Biochemist: This site on the bacterial ribonuclease VapC mixes alanines and aromatic rings with arginines, so a binder must cover a greasy surface while accommodating positive charge. The target sequence is: MTVFADSNVLVYAASGRPADAAKAVRARQIVREEKVVISFQVLQEFYANAVHPRKLALTRAQAAAYCRAWLAFPVAPLGAGTFVRTLETAMRYRISHWDAAILAAALESGCRIVYSEDLNHGQDYGGVRVENPFRSS

Our 75-residue minibinder starts as: DEERVSGLLEIILILAKRRSEGGSPEARELFRALERLFKGFRSSPPDDSTAMVLLDAFVRLFDELMDSIRRERRR

Co-folded model of the target and the binder:
């Protein structure tokens, strides 16, 4: 089954922080085992977290190398139609622009599931369901 | 540091393995080269300057593997 991965999945997969250990194991399992789709926004958000001194604190070279690796996944197309869908999704479900953009990219890619820690687990957004893969049990 | 570089190489190797399975002989050979480099890194972790060279070589081999796979998909 193909899933759309939000940036926090990739951030946990790349994390060496002890506090993230359990989530890192789960995120690496997703990267290894699932058919994953991402978007340009996901890559940009990953890079920002990767270089952030209070997050992954990677060098620019290391963060760029991770992004090159993540490009092994299909990247949802970005176009004017995706942007219009983002606007409509944000208005319909009363969510932030950026959350709506994640959902719009997932819809455009034909994904029925979004893995994300930050969006509401179990919520359906017009045929795309959000799941938090890091929930206990 | 060494732990951060190791984590990055491991992720690249995981992705390369999935992409090389069912691929051309070229793609599988490129994966084996990546695997050999990773094993070398783990058994004898290099100093910082050598680690940078190794990371560059690792990324270049990964890029070649992905290019090989993309050529197959173009038909």
């Amino acid at each position: 089954m193909t899933v759309f991965a939000d940036s926090n999945v990739l951030v946990y997969a790349a994390s060496g922080r002890p506090a993230d250990a359990a989530k890192a194991v789960r995120a690496r399992q997703i990267v290894r085992e699932e058919k994953v789709v991402i978007s340009f926004q996901v890559l940009q958000e990953f890079y920002a977290n990767a270089v952030h001194p209070r997050k992954l604190a990677l060098t620019r070279a290391q963060a760029a190398a991770y992004c090159r690796a993540w490009l092994a996944f299909p990247v949802a197309p970005l176009g004017a139609g995706t942007f219009v869908r983002t606007l409509e999704t944000a208005m319909r479900y009363r969510i932030s622009h950026w959350d709506a953009a994640i959902l719009a990219a997932a819809l455009e890619s034909g994904c029925r599931i979004v893995y994300s820690e930050d969006l509401n687990h179990g919520q359906d957004y017009g045929g795309v369901r959000v799941e938090n893969p890091f929930r206990s049990s | 540091d060494e732990e951060r570089v190791s984590g990055l190489l491991e992720i690249i190797l995981i992705l390369a393995k999935r992409r090389s399975e069912g691929g051309s002989p070229e793609a599988r050979e490129l994966f084996r080269a990546l695997e050999r480099l990773f094993k070398g890194f783990r058994s004898s972790p290099p100093d910082d300057s050598t680690a940078m060279v190794l990371l560059d070589a690792f990324v270049r081999l990964f890029d070649e593997l992905m290019d090989s796979i993309r050529r197959e998909r173009r038909r």

Structural biologist: The structures are all computed, not measured, as is each verdict on whether binding rises, falls or holds. Each round mutates the baseline, the best design so far.

Biochemist: Would you expect D1E, I11Q and R18Q together to help the binder engage the target?

Structural biologist: No, they should hinder it severely. Originally, binder D1 grazes target Q62, I11 rests against target R28, Y66 and W70, and R18 hydrogen-bonds to the backbone of target V31, R32 and E34. The variant cannot be placed reliably, so its contacts are unknown. A polar glutamine plausibly suits that aromatic patch poorly, but no mutation can be singled out.

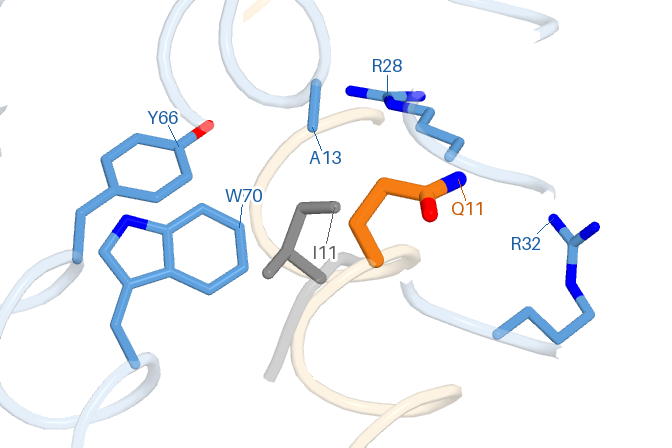
I11Q, with the variant overlaid on the earlier pose near target Y66 and W70, shows the old side chain in gray, the new in orange and target residues in blue. Throughout, dashed lines are the polar contacts of just the one model drawn; a bond that most other predictions lack is treated as absent in the text.

Biochemist: Suppose I claim that the R19Y variant binds about as well as the baseline.

Structural biologist: False; it is predicted to bind better and becomes the baseline. In binder helix 1, arginine touches target A72 and hydrogen-bonds to its backbone, while tyrosine keeps only the packing. Binder V59 gains contact with target A65, and binder R70 bonds to the target's L71 backbone. The ring may help helix 3 settle.

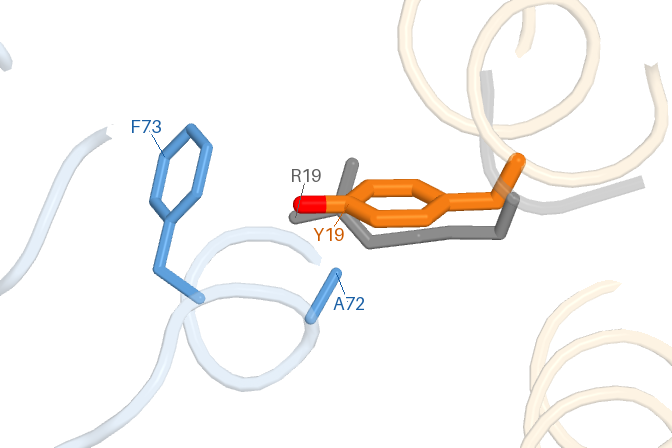
R19Y is shown beside target A72 and F73.

Biochemist: Is binding impaired by V59W, in helix 3?

Structural biologist: Yes, heavily, in the prediction. Valine lies against target A65 and R68, and tryptophan reaches A69 too. But binder L8 loses target Q62, L55 loses A65, and R70 loses its backbone bond. Despite a new bond from binder R4 to the target's A57 backbone, the bulk seems to unseat its neighbours.

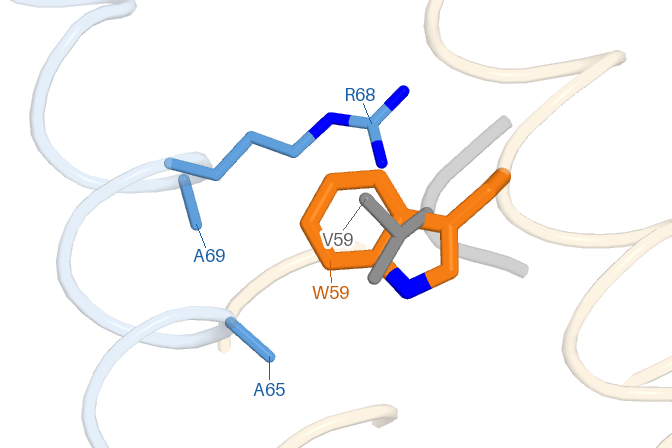
V59W is shown with target A65, R68 and A69.

Biochemist: Does the D63R variant lose affinity?

Structural biologist: Yes, a loss is predicted. The aspartate in helix 3 forms a salt bridge with target R68. Arginine puts a positive charge there instead, presumably trading attraction for repulsion.

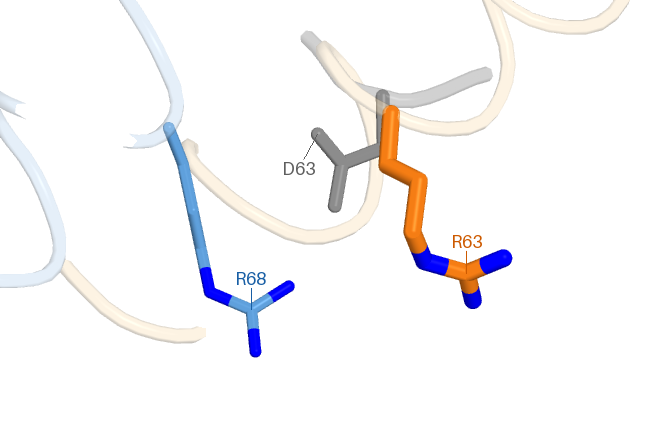
D63R is shown next to target R68.

Biochemist: Would G7N raise or lower binding?

Structural biologist: Raise it, by prediction, so it joins the baseline. Glycine in helix 1 only brushes target Y66, while asparagine also skims G16 and R28. Such faint contacts hardly explain the gain, though replacing a flexible glycine may steady the helix.

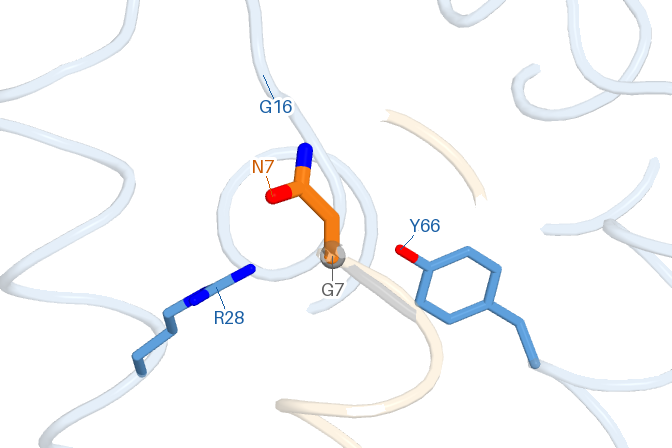
G7N is shown among target G16, R28 and Y66.

Biochemist: Should L8M help the binder engage?

Structural biologist: No, it is expected to hinder engagement greatly. Leucine in helix 1 nestles against target Q62, A65 and Y66. Methionine keeps the backbone hydrogen bond to Y66 but loses A65, and binder M52 replaces L55 against Q62. An unbranched chain may fill this space less well.

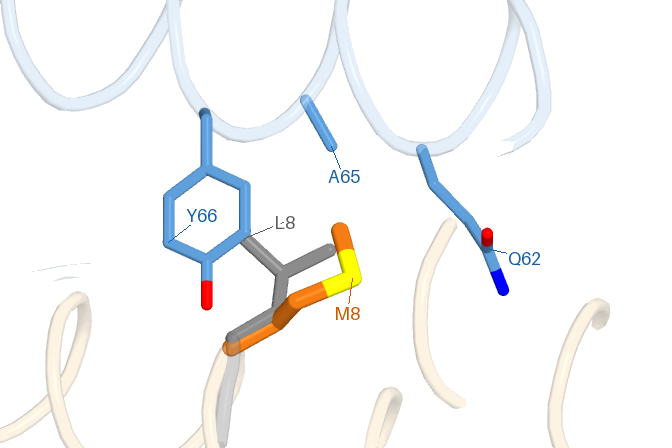
L8M is shown with target Q62, A65 and Y66.

Biochemist: True or false: the L15F variant and the baseline bind about equally?

Structural biologist: False; its predicted binding is far worse. This helix 1 leucine sits among target V31, A69, W70 and F73. Phenylalanine adds A72, but binder R18 loses its packing with target R32, and L55 leaves Q62 and A65. The ring probably takes more room than the patch offers.

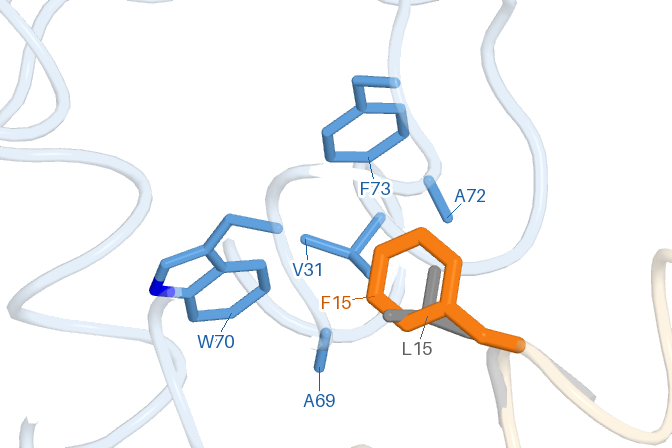
L15F is shown among target V31, A69, W70, A72 and F73.

Biochemist: Do R4N, I14R and M66L together impair binding?

Structural biologist: Yes, the modelled damage is large. Binder position 4 trades packing on target L58 for a backbone hydrogen bond with Y66. Position 14 still touches target R32, now with a like charge, and position 66 still meets A72. Binder E10 also loses its salt bridge to target R28. Repulsion is a reasonable suspect, but the mutations aren't separated.

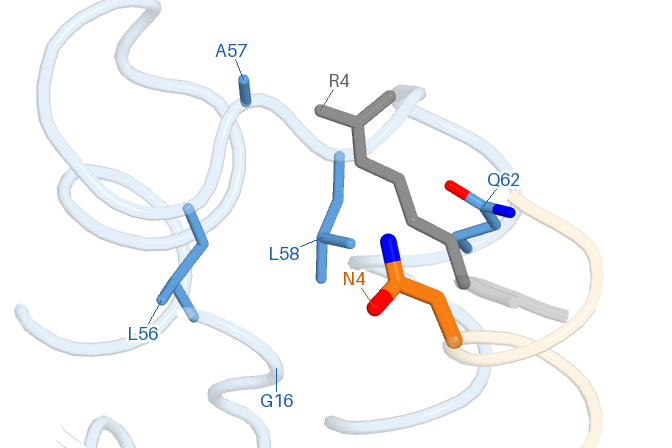
R4N is shown near target A57, L58 and Q62.

Biochemist: Does L8N cost affinity?

Structural biologist: Yes, computed affinity falls. Asparagine keeps leucine's packing and backbone bond with target Y66 but gives up Q62 and A65. A short polar group probably covers this surface poorly, though the contacts don't explain why methionine fares worse still.

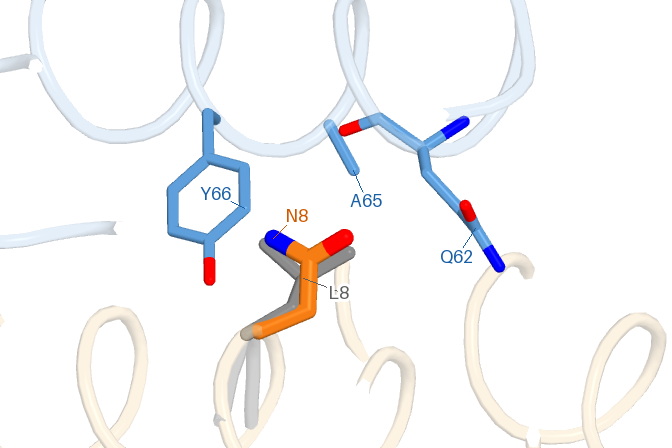
L8N is shown beside target Q62, A65 and Y66.

Biochemist: Which way would L55K move binding?

Structural biologist: Sharply down, the prediction says. Leucine in helix 3 covers target Q62 and A65, whereas lysine makes no lasting contact. Binder L8 also loses Q62, and V59 loses A65. These nonpolar side chains appear to work as a cluster, which a charge disrupts.

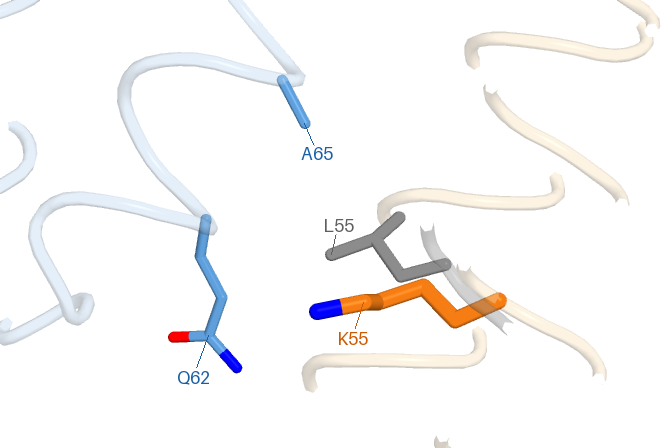
L55K is shown with target Q62 and A65.

Biochemist: Would you expect F62L to help?

Structural biologist: No, it should hinder engagement. The binder's helix 3 phenylalanine spans target A69 and A72, and leucine reaches only A69. Binder R18 and L55 also lose packing with target R32 and Q62, respectively. Alanines protrude so little that covering both may take a broad ring.

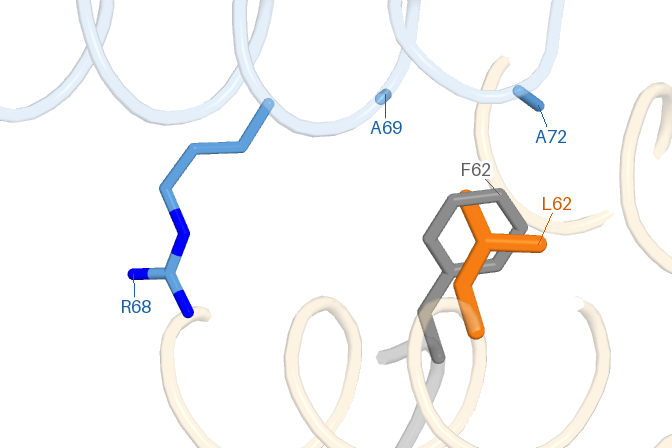
F62L is shown near target R68, A69 and A72.

Biochemist: I propose that R18Q alone leaves binding about equal to the baseline's.

Structural biologist: False; predicted binding is worse. Arginine in helix 1 donates hydrogen bonds to the backbone of target V31 and E34 and leans on R32. Glutamine only grazes them, probably lacking the reach. This mutation may therefore account for part of the first round's loss.

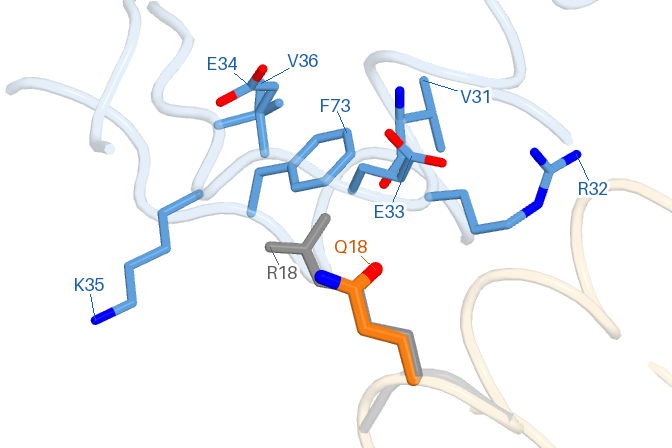
R18Q is shown with target V31, R32 and E34.

Biochemist: Is binding impaired by L8I, D63E and I69V combined?

Structural biologist: Not at all; it is predicted to improve, and all three enter the baseline. Isoleucine keeps target Q62, A65 and Y66, though without the backbone bond. Glutamate keeps the R68 salt bridge, and binder position 69 stays off the interface. Binder R4 gains packing with target A57, M52 gains Q62, and R70 bonds to the A72 backbone. The credit belongs to the set.

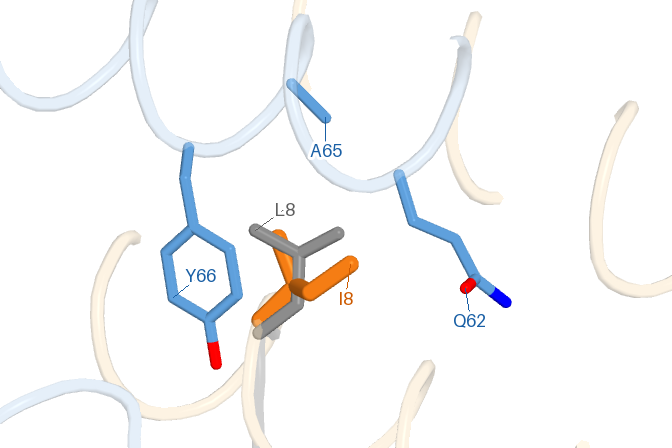
L8I is shown against target Q62, A65 and Y66.

Biochemist: Does the K39S variant lose affinity?

Structural biologist: No, predicted affinity is about the same, and the baseline keeps lysine. Neither side chain at this helix 2 position has a stable contact with the target, which likely explains the indifference.

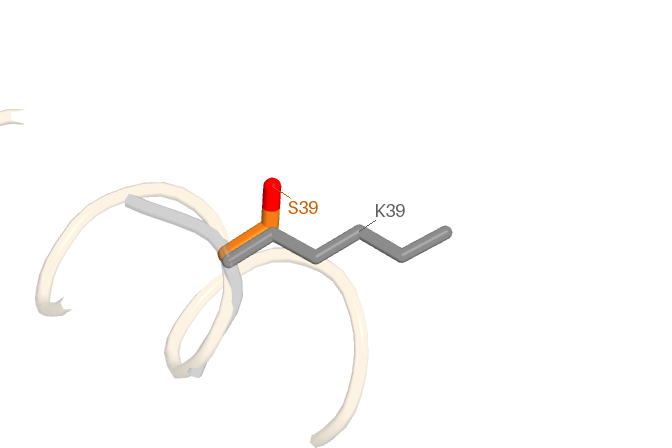
K39S is shown with no target residue close enough to draw.

Biochemist: Should M66F raise or lower binding?

Structural biologist: Lower it substantially, by prediction. Both side chains touch target A72 from helix 3, but with phenylalanine, binder R70 loses its bonds to the L71 and A72 backbone, and I8 loses target A65. A rigid ring may shift the helix where methionine can bend to fit.

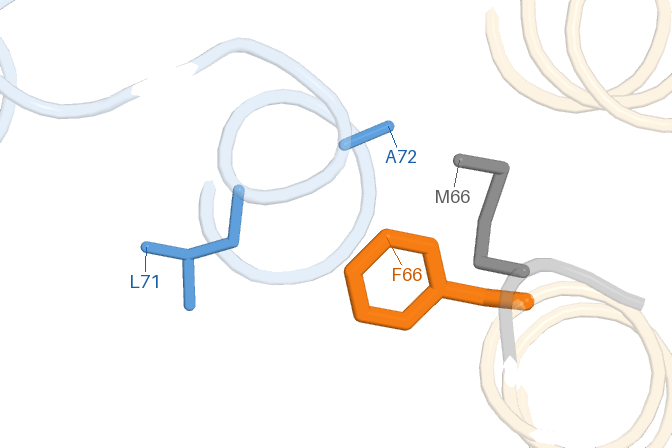
M66F is shown beside target L71 and A72.

Biochemist: Would E3I, N7D and I8V together help engagement?

Structural biologist: No, they are expected to hinder it. In helix 1, position 3 goes from brushing target G16 to resting on Q62, and position 7 stays in light contact. Valine keeps A65 and Y66 and regains the backbone bond, but loses Q62, while binder R4 loses packing with target A57. Valine may be too short, though it isn't tested alone.

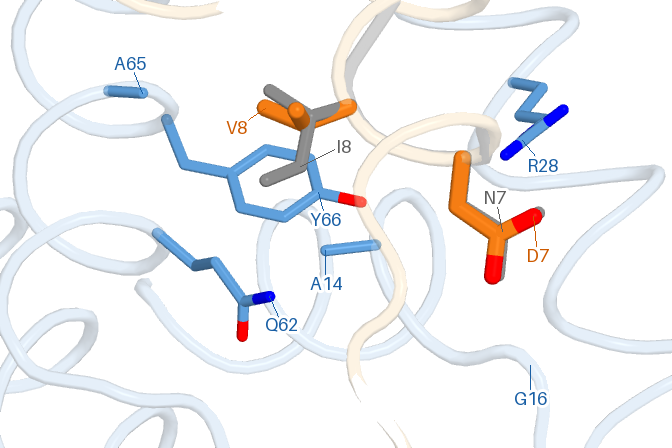
I8V and N7D are shown near target R28, Q62, A65 and Y66.

Biochemist: True or false: a variant with R4W, V5T and N7M binds about like the baseline?

Structural biologist: False; modelled binding is far worse. At position 4, tryptophan touches target G16 and L58 but forfeits arginine's packing and backbone bond with A57. Position 5 still skims Q62, and methionine at 7 settles against target S15 and G16. Losing the hold on A57 may matter, but the cause isn't isolated.

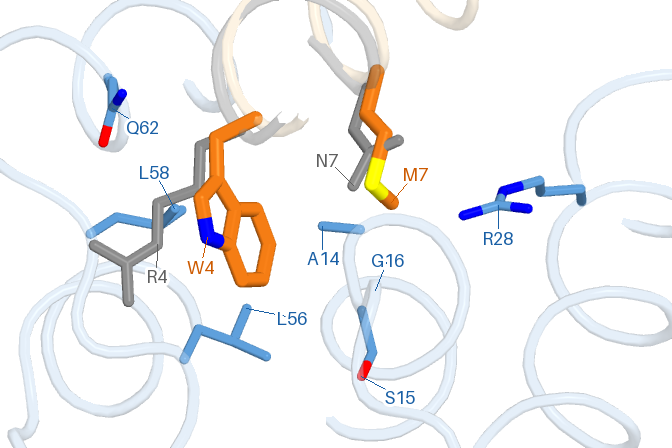
R4W and N7M are shown near target S15, G16 and L58.

Biochemist: Which design is best overall?

Structural biologist: The one carrying G7N, L8I, R19Y, D63E and I69V, predicted to bind far better than the start, with a confidently modelled interface. Its sequence is: DEERVSNILEIILILAKRYSEGGSPEARELFRALERLFKGFRSSPPDDSTAMVLLDAFVRLFEELMDSVRRERRR

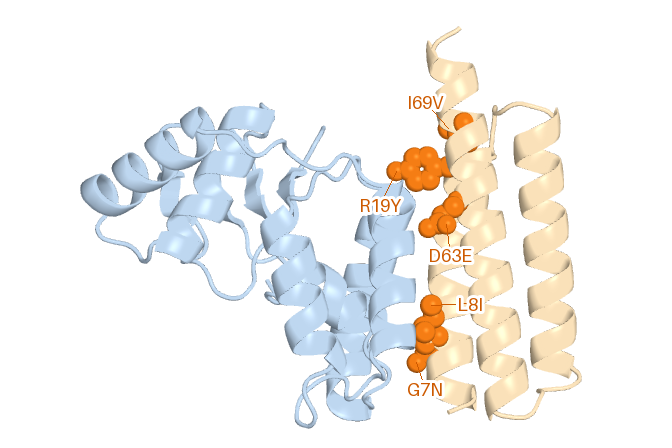
The final complex shows the target in pale blue, the binder in pale orange and the side chains that differ from the start as orange spheres.

Biochemist: So what does this target want from a binder?

Structural biologist: The predictions favor a closely fitted nonpolar core from helices 1 and 3. Binder I8, L55 and V59 supply branched side chains around target A65, while I11 and L15 lie against target W70. Binder F62 and Y19 offer rings to target A72, with flexible M66 alongside, and position 7 does better with asparagine than glycine.

Around that core, they favor an acid at binder position 63 for target R68 and a long arginine at 18 for the target's backbone. Binder E10 pairs with target R28, and R4 and R70 add backbone bonds, though none of these three is tested alone. Avoid aromatic bulk at 15, 59 and 66, a smaller side chain at 62, methionine or asparagine at 8, and positive charge at 55 or 63. A side chain that touches more of the target can still lower predicted binding, apparently by displacing its neighbours.